# Nanobody mutations against a Hyphomicrobiales antibiotic biosynthesis monooxygenase

The site on this antibiotic biosynthesis monooxygenase from Hyphomicrobiales posed a problem of mixed charge. Glutamates, an arginine and a lysine lay among small or nonpolar residues on a largely helical surface, so a side chain that complemented one neighbor could repel the next. All structures and changes in binding described here came from computation, and none was measured experimentally.

Target sequence (possibly one domain of the protein): MSEKEHEQTGPIFAAIRRGKVKPGTAEEFAARVKAGALPAMKKMDGFKAYFLVAGAEDTIIAVSLFTNKAVAETSTQTLMPWIKENLGPLLASPTEAIDGEVIVSDTA

Starting nanobody (VHH): EVQLVESGGGVVQPGGSLRLSCVASRILSSINYMAWYRQTPGNQRDWLATINKDGIRYYADSVKGRFTVSRDNAKNTVYLQMNSLRPEDTALYYCRDSSGDYWGQGTLVTVSS

Computed backbone of the complex, before any changes:
Amino acid sequence: MSEKEHEQTGPIFAAIRRGKVKPGTAEEFAARVKAGALPAMKKMDGFKAYFLVAGAEDTIIAVSLFTNKAVAETSTQTLMPWIKENLGPLLASPTEAIDGEVIVSDTA
Amino acid sequence: EVQLVESGGGVVQPGGSLRLSCVASRILSSINYMAWYRQTPGNQRDWLATINKDGIRYYADSVKGRFTVSRDNAKNTVYLQMNSLRPEDTALYYCRDSSGDYWGQGTLVTVSS
Repeated sequence: MSEKEHEQTGPIFAAIRRGKVKPGTAEEFAARVKAGALPAMKKMDGFKAYFLVAGAEDTIIAVSLFTNKAVAETSTQTLMPWIKENLGPLLASPTEAIDGEVIVSDTA
Repeated sequence: EVQLVESGGGVVQPGGSLRLSCVASRILSSINYMAWYRQTPGNQRDWLATINKDGIRYYADSVKGRFTVSRDNAKNTVYLQMNSLRPEDTALYYCRDSSGDYWGQGTLVTVSS
């Protein structure tokens, strides 16, 4: 008897941005994301999840998960002007983009 | 370029209230984000509250429900109403143009019994 899992569902695609915020601004950055960027992403068909991580030394990492690469690219293009205007002033430097398919996922 | 001047700081007992003002030297309605921060000796400035040009308000968890940010574009002024003040709210309070990275000089708030 074979088990049929949901392995036929499309892979999850991650759009990851890593950078640094200006000193002391990480919470303000997060509040702007929560009020502006996140509602816009949640309206996109194929948006799955979002995580904003604050690390040491003013590090900020945004992890956006989508059903596929095309949705992720559309989301990036749609939000780019907003991000530049509303989040850019809080960044200490340009962010690095690290995108790819999720090859292991598990939720508790 | 904008100059920002904070006022309204002072000494208050725990549980008390204070209203801070921040007057901008130029037209406030053209400034998208105005924010309040505070700083204690030896620490980075901590974000407290932000208000955008559309009146949307954002708060740090530590002050949510106790502090209210508002803006009056006609007077080029941003306010921070601080209620239920605690000794840990003692700090130098700054307003900031978060869009253009301009800061005021600060106003001191001391909460002591």

Residues are numbered sequentially along each chain, without an antibody numbering scheme. In the starting model, the binder's Trp47 and Tyr58 lay along the target helix running from Glu27 to Ala35, and its Tyr37 and Thr50 hydrogen-bonded to target Glu28. Binder Asn32 and Tyr33 reached target Asn86, while binder Asp101 paired with target Lys22. Each design carried one new mutation and was compared with the parent sequence, meaning the best one up to that point.

## Y33T

Y33T, in CDR1, was predicted to bind more weakly than the starting sequence. The binder's tyrosine had rested against target Arg32 and Asn86 and hydrogen-bonded to the latter. Threonine kept a hydroxyl but probably lacked the reach, although the variant could not be placed reliably enough to confirm this.

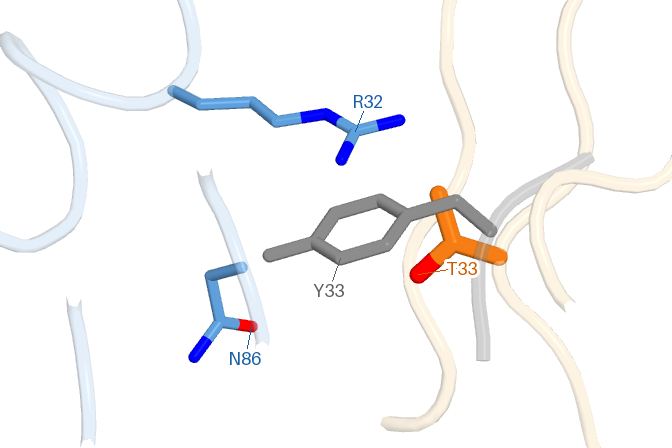
Y33T overlaid on the parent's pose near target Arg32 and Asn86, with the old side chain in gray, the new one in orange and target residues in blue. These views use one predicted model apiece and draw its polar contacts as dashes; the discussion ignores those that don't recur across predictions.

## T50D

With T50D in CDR2, the nanobody was predicted to bind more tightly. Threonine had hydrogen-bonded to target Glu28, whereas aspartate packed against that residue and formed a salt bridge with target Arg32. The new ion pair apparently outweighed the cost of bringing two carboxylates together. T50D became part of the parent sequence.

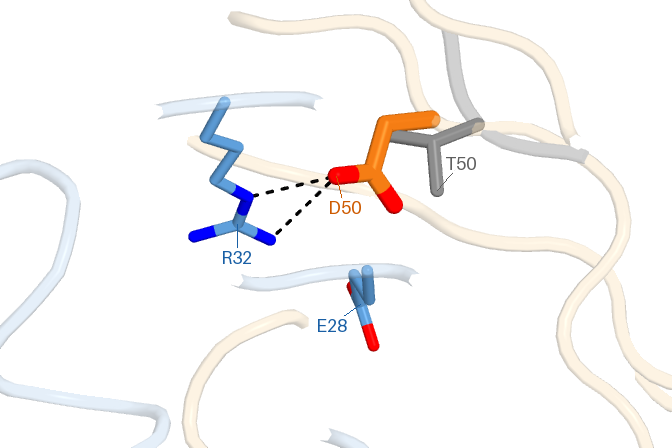
T50D with target Glu28 and Arg32.

## S98I

The CDR3 mutation S98I led to much weaker predicted binding. Serine had only grazed target Arg32, Pro89 and Leu90, and the isoleucine design had no dependable pose. Despite the nonpolar residues nearby, there may have been too little room for a branched side chain.

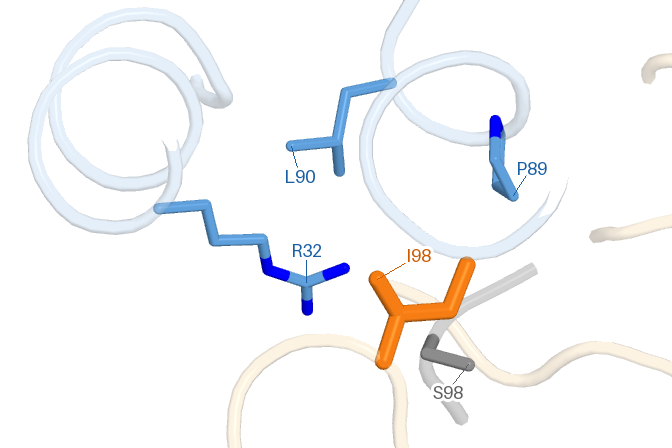
S98I with target Arg32, Pro89 and Leu90.

## Y33P

Y33P was predicted to bind far more weakly. The model did not settle on a trustworthy complex, but proline offered neither the aromatic ring that had met target Arg32 and Asn86 nor a hydroxyl for hydrogen bonding. It may also have constrained the CDR1 backbone.

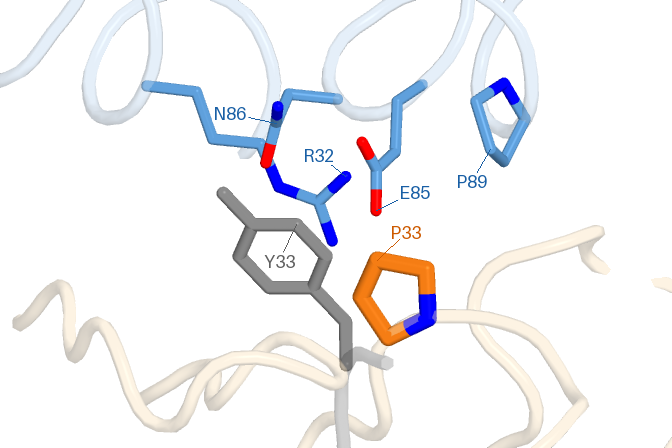
Y33P with target Arg32, Glu85, Asn86 and Pro89.

## K53Y

Predicted binding weakened sharply with K53Y in CDR2. In the parent sequence, the lysine formed a salt bridge with target Glu85, which a neutral tyrosine could not replace. The variant's placement was uncertain, so the lost charge and the added bulk were both plausible causes.

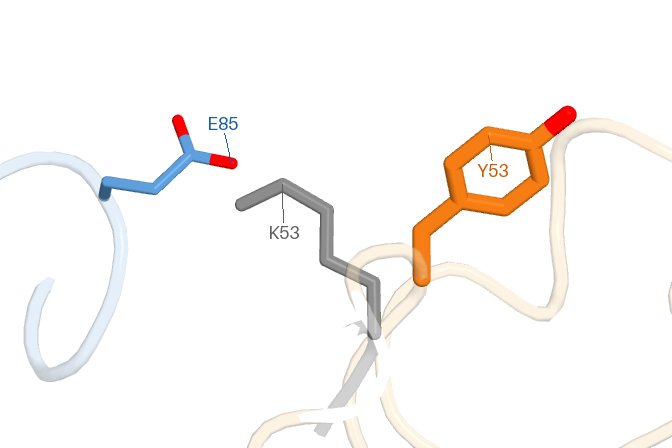
K53Y with target Glu85.

## S99D

The design carrying S99D in CDR3 was predicted to bind more tightly. Serine had made only glancing contact with target Pro89, and aspartate packed against it. The fuller contact may have helped, though it did not explain why an acidic residue should suit this position. S99D joined T50D in the parent sequence.

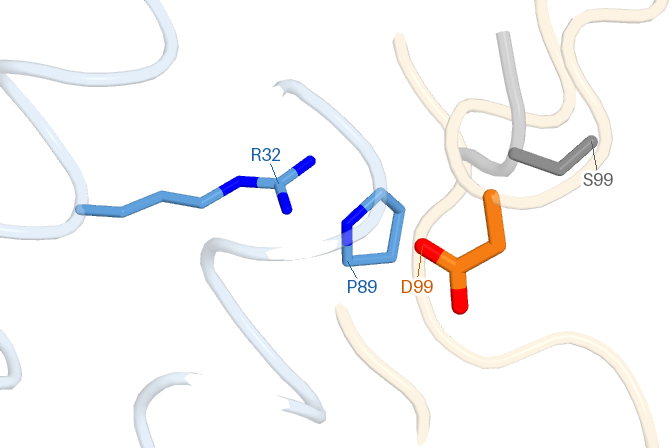
S99D with target Arg32 and Pro89.

## Y33E

Y33E was expected to bind much more weakly. Glutamate could in principle have paired with target Arg32, but no credible pose emerged. A flexible acid was probably a poor substitute for the ring that had covered both Arg32 and Asn86.

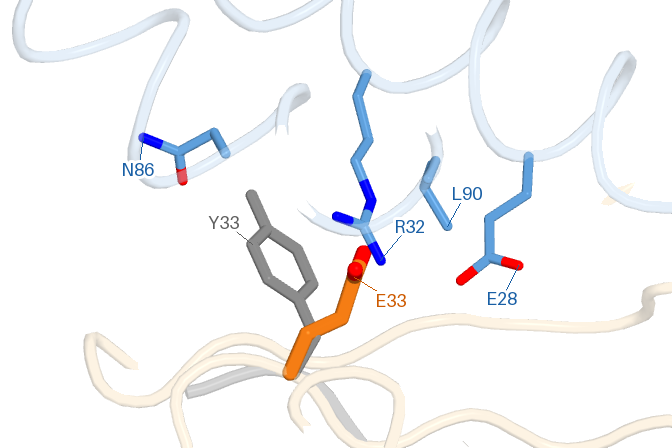
Y33E superimposed on the parent's pose, with target Glu28, Arg32, Asn86 and Leu90.

## S98R

For S98R, the prediction was weaker binding. In the current parent sequence, Ser98 hydrogen-bonded to target Glu28. Arginine packed against that glutamate and formed a salt bridge with it, but also brought positive charge close to target Arg32, and the binder's Arg96 lost its own bridge to Glu28. The larger residue seemed to exchange one ion pair for another while adding repulsion.

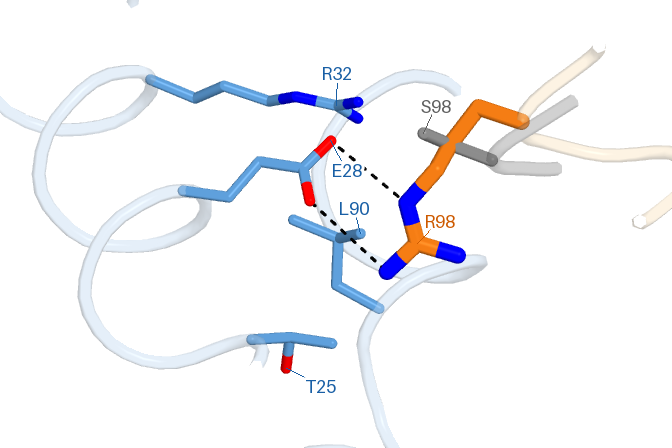
S98R with target Thr25, Glu28, Arg32 and Leu90.

## Y33R

Y33R caused a large drop in predicted binding. Its pose was too uncertain to interpret. Arginine had ample length, but it removed the tyrosine ring and would presumably have set a positive charge beside target Arg32, where that ring had packed.

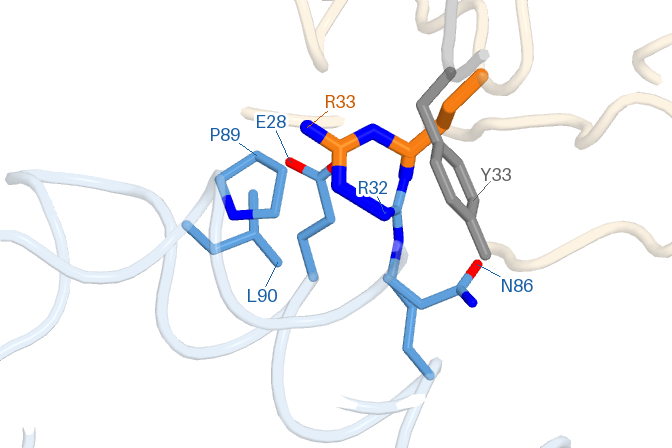
Y33R with target Glu28, Arg32, Asn86, Pro89 and Leu90.

## S98N

The S98N design was predicted to bind more weakly. Asparagine preserved serine's hydrogen bond to target Glu28, while the salt bridge from binder Arg96 to that residue disappeared again. Hydrogen bonding alone was evidently insufficient, and even a modest increase in size may have disturbed the fit of CDR3.

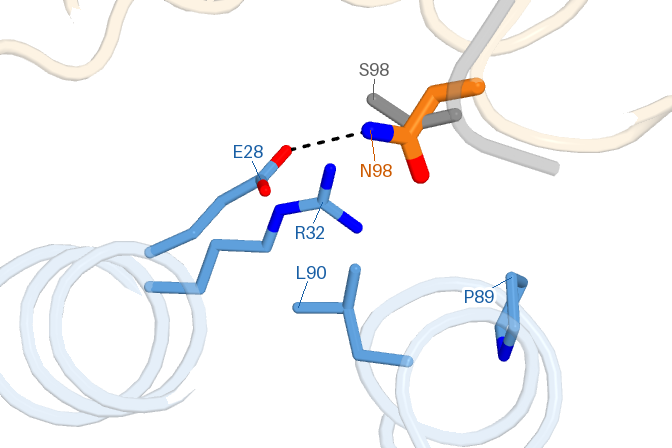
S98N with target Glu28, Arg32, Pro89 and Leu90.

## Y58R

Y58R, in CDR2, was predicted to bind far more weakly. Tyrosine had lain across target Ala31, Arg32 and Ala35, and the arginine design could not be positioned with confidence. A cation was probably ill suited to a patch made of two methyl groups and another arginine.

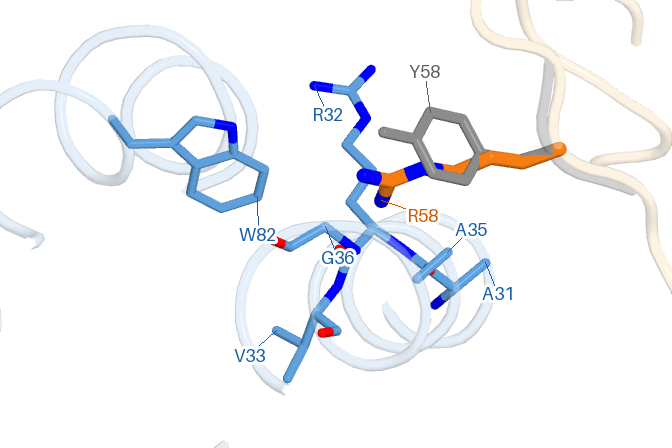
Y58R overlaid on the parent's pose, with target Ala31, Arg32, Ala35 and their neighbors.

## D50N

D50N gave much weaker modelled binding. Asparagine only brushed target Glu28 and Arg32, and the salt bridge from position 50 was gone. Binder Asp99 paired with Arg32 instead, but binder Lys53 lost its bridge to target Glu85 and Tyr58 no longer packed on Arg32. Because asparagine and aspartate are nearly the same size, the comparison pointed to negative charge as the useful property at position 50.

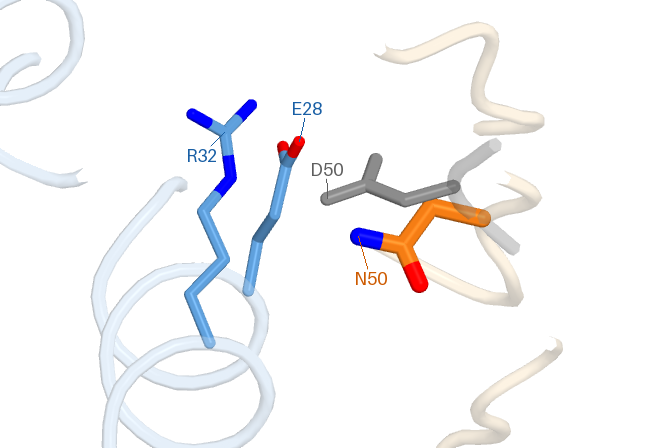
D50N with target Glu28 and Arg32.

## Y58L

Y58L was predicted to bind more tightly. Leucine retained tyrosine's packing on target Ala31 and Arg32 but gave up that on Ala35, so the gain did not come from touching more residues. A compact aliphatic group may simply have fitted the helix better. The parent sequence now carried T50D, S99D and Y58L.

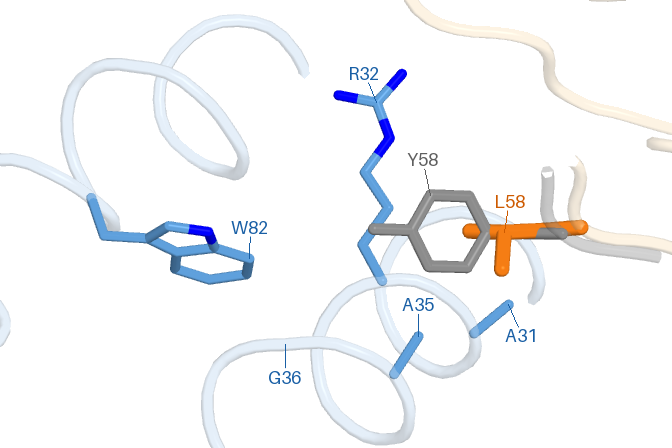
Y58L with target Ala31, Arg32, Ala35, Gly36 and Trp82.

## L58G

Predicted binding fell steeply with L58G. Glycine left no side chain to cover target Ala31 and Arg32, and the model found no convincing arrangement. Together with the tyrosine, arginine and leucine results, this suggested that position 58 needed an uncharged group large enough to pack.

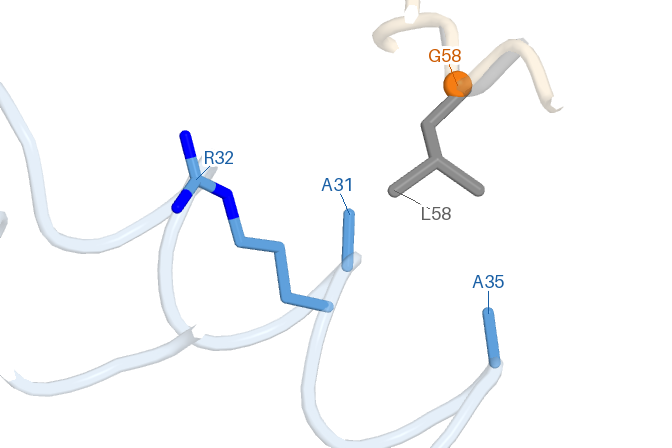
L58G superimposed on the parent's pose, with target Ala31, Arg32 and Ala35.

## R96L

R96L, in CDR3, left predicted binding essentially unchanged. Arginine had formed a salt bridge with target Glu28 while sitting near the like charge of target Lys22, and leucine made no consistent contact. Binder Ser98 also lost its hydrogen bond to Glu28. Elsewhere, binder Gln44 packed on target Pro23, and binder Asp61 gained a backbone hydrogen bond with target Glu27 while approaching its negative charge.

These gains and losses may have cancelled. The result also suggested that loss of the Arg96 bridge did not by itself explain the outcomes at position 98. The parent sequence kept Arg96.

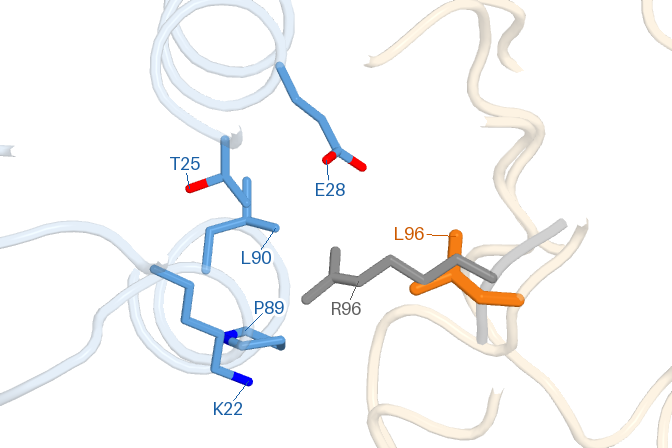
R96L with target Lys22, Thr25, Glu28, Pro89 and Leu90.

## Y33N

Y33N was predicted to bind more weakly. Asparagine still packed against target Arg32 but lost both the packing and the hydrogen bond at Asn86, and binder Tyr37 stopped packing on target Glu28. The amide appeared too short to span the two target residues as tyrosine had.

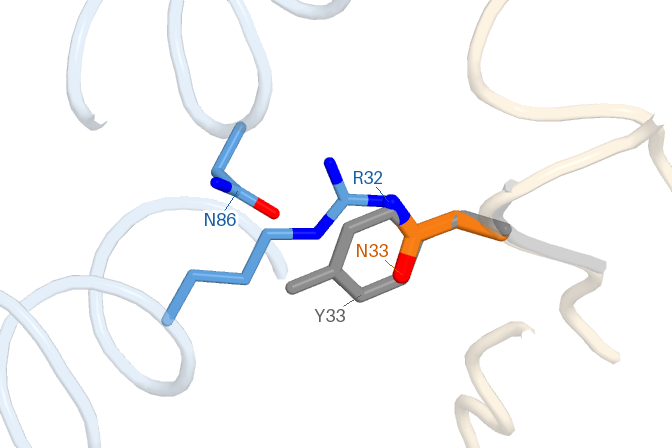
Y33N with target Arg32 and Asn86.

## Y33P with T50D, S99D and Y58L

In the updated parent sequence, Y33P was again predicted to bind much more weakly. This time the pose could be interpreted: proline packed on target Arg32 but lost tyrosine's contacts with Asn86. Binder Arg96 and Ser98 also lost their bonds to target Glu28, suggesting a disturbance that extended beyond CDR1.

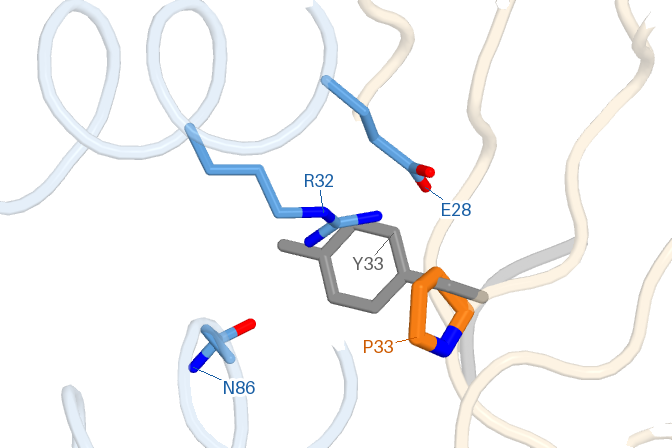
Y33P with target Glu28, Arg32 and Asn86.

## S98P

The prediction for S98P was weaker binding. Proline gave up serine's hydrogen bond to target Glu28 and only skimmed Lys22, Glu28, Arg32, Pro89 and Leu90. Binder Tyr37 lost its packing on Glu28 and Arg96 lost its salt bridge, while Asp61 gained a backbone hydrogen bond and a like-charge approach to target Glu27. Like the other replacements here, proline was bulkier than serine and may have shifted the loop.

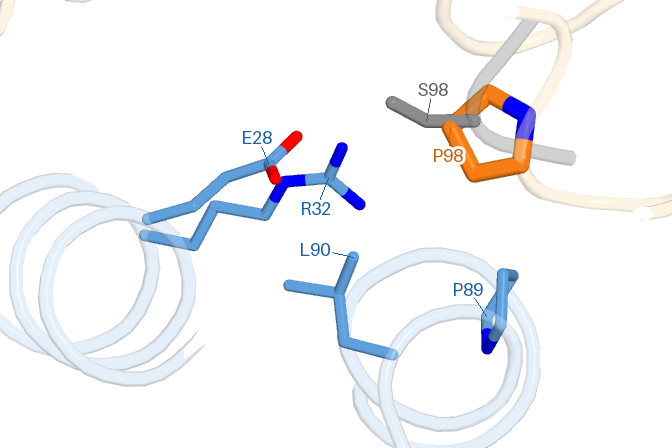
S98P with target Glu28, Arg32, Pro89 and Leu90.

## Y33A

Y33A was also expected to bind more weakly. Alanine scarcely reached target Arg32 and made none of tyrosine's contacts with Asn86. New packing of binder Asn32 on target Glu85 and binder Leu58 on target Ala35 apparently did not make up for the missing ring.

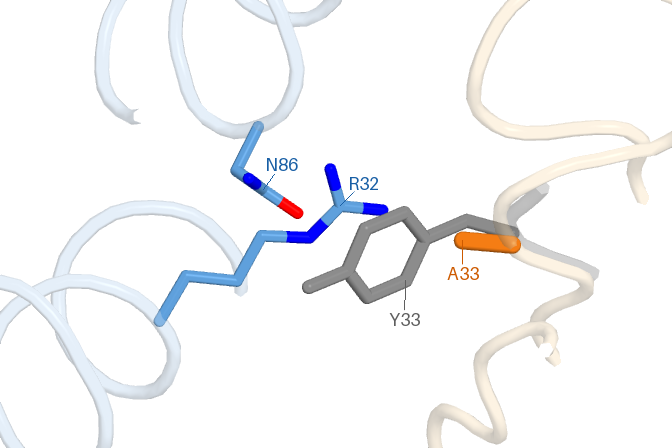
Y33A with target Arg32 and Asn86.

## Final design and what the site favored

The best design combined T50D, Y58L and S99D. It was predicted to bind far more tightly than the starting nanobody, and its interface was modelled with moderate confidence.

Final sequence: EVQLVESGGGVVQPGGSLRLSCVASRILSSINYMAWYRQTPGNQRDWLADINKDGIRLYADSVKGRFTVSRDNAKNTVYLQMNSLRPEDTALYYCRDSDGDYWGQGTLVTVSS

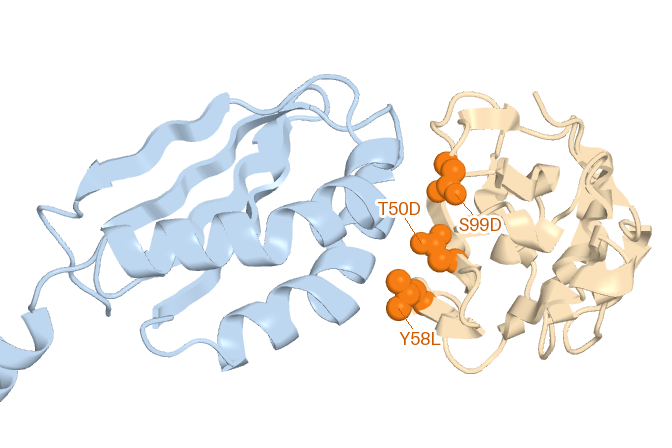
The final complex, with the target in pale blue, the binder in pale orange and the side chains that differ from the start as orange spheres.

The modelled interface centered on target Glu28 and Arg32. The binder's Tyr37, Trp47, Arg96 and Ser98 gathered around Glu28, while Tyr33, Asp50 and Leu58 met Arg32. Salt bridges from binder Lys53 to target Glu85 and from binder Asp101 to target Lys22 flanked this center. Tyr37, Trp47 and Asp101 were never varied, so their importance was inferred only from contacts.

The predictions favored tyrosine at binder position 33 to span target Arg32 and Asn86, a negative charge at 50 to pair with Arg32, and a medium-sized hydrophobic residue at 58 to cover Ala31 and Arg32. They also favored keeping lysine at 53 and a small serine at 98. Aspartate was preferred to serine at 99, though its contact with target Pro89 did not persist in the final model, and position 96 tolerated leucine. The changes they disfavored were removing the ring at 33, neutralizing 50 or 53, stripping the side chain from 58, enlarging 98, and placing arginine at 33, 58 or 98, close to the target's own Arg32.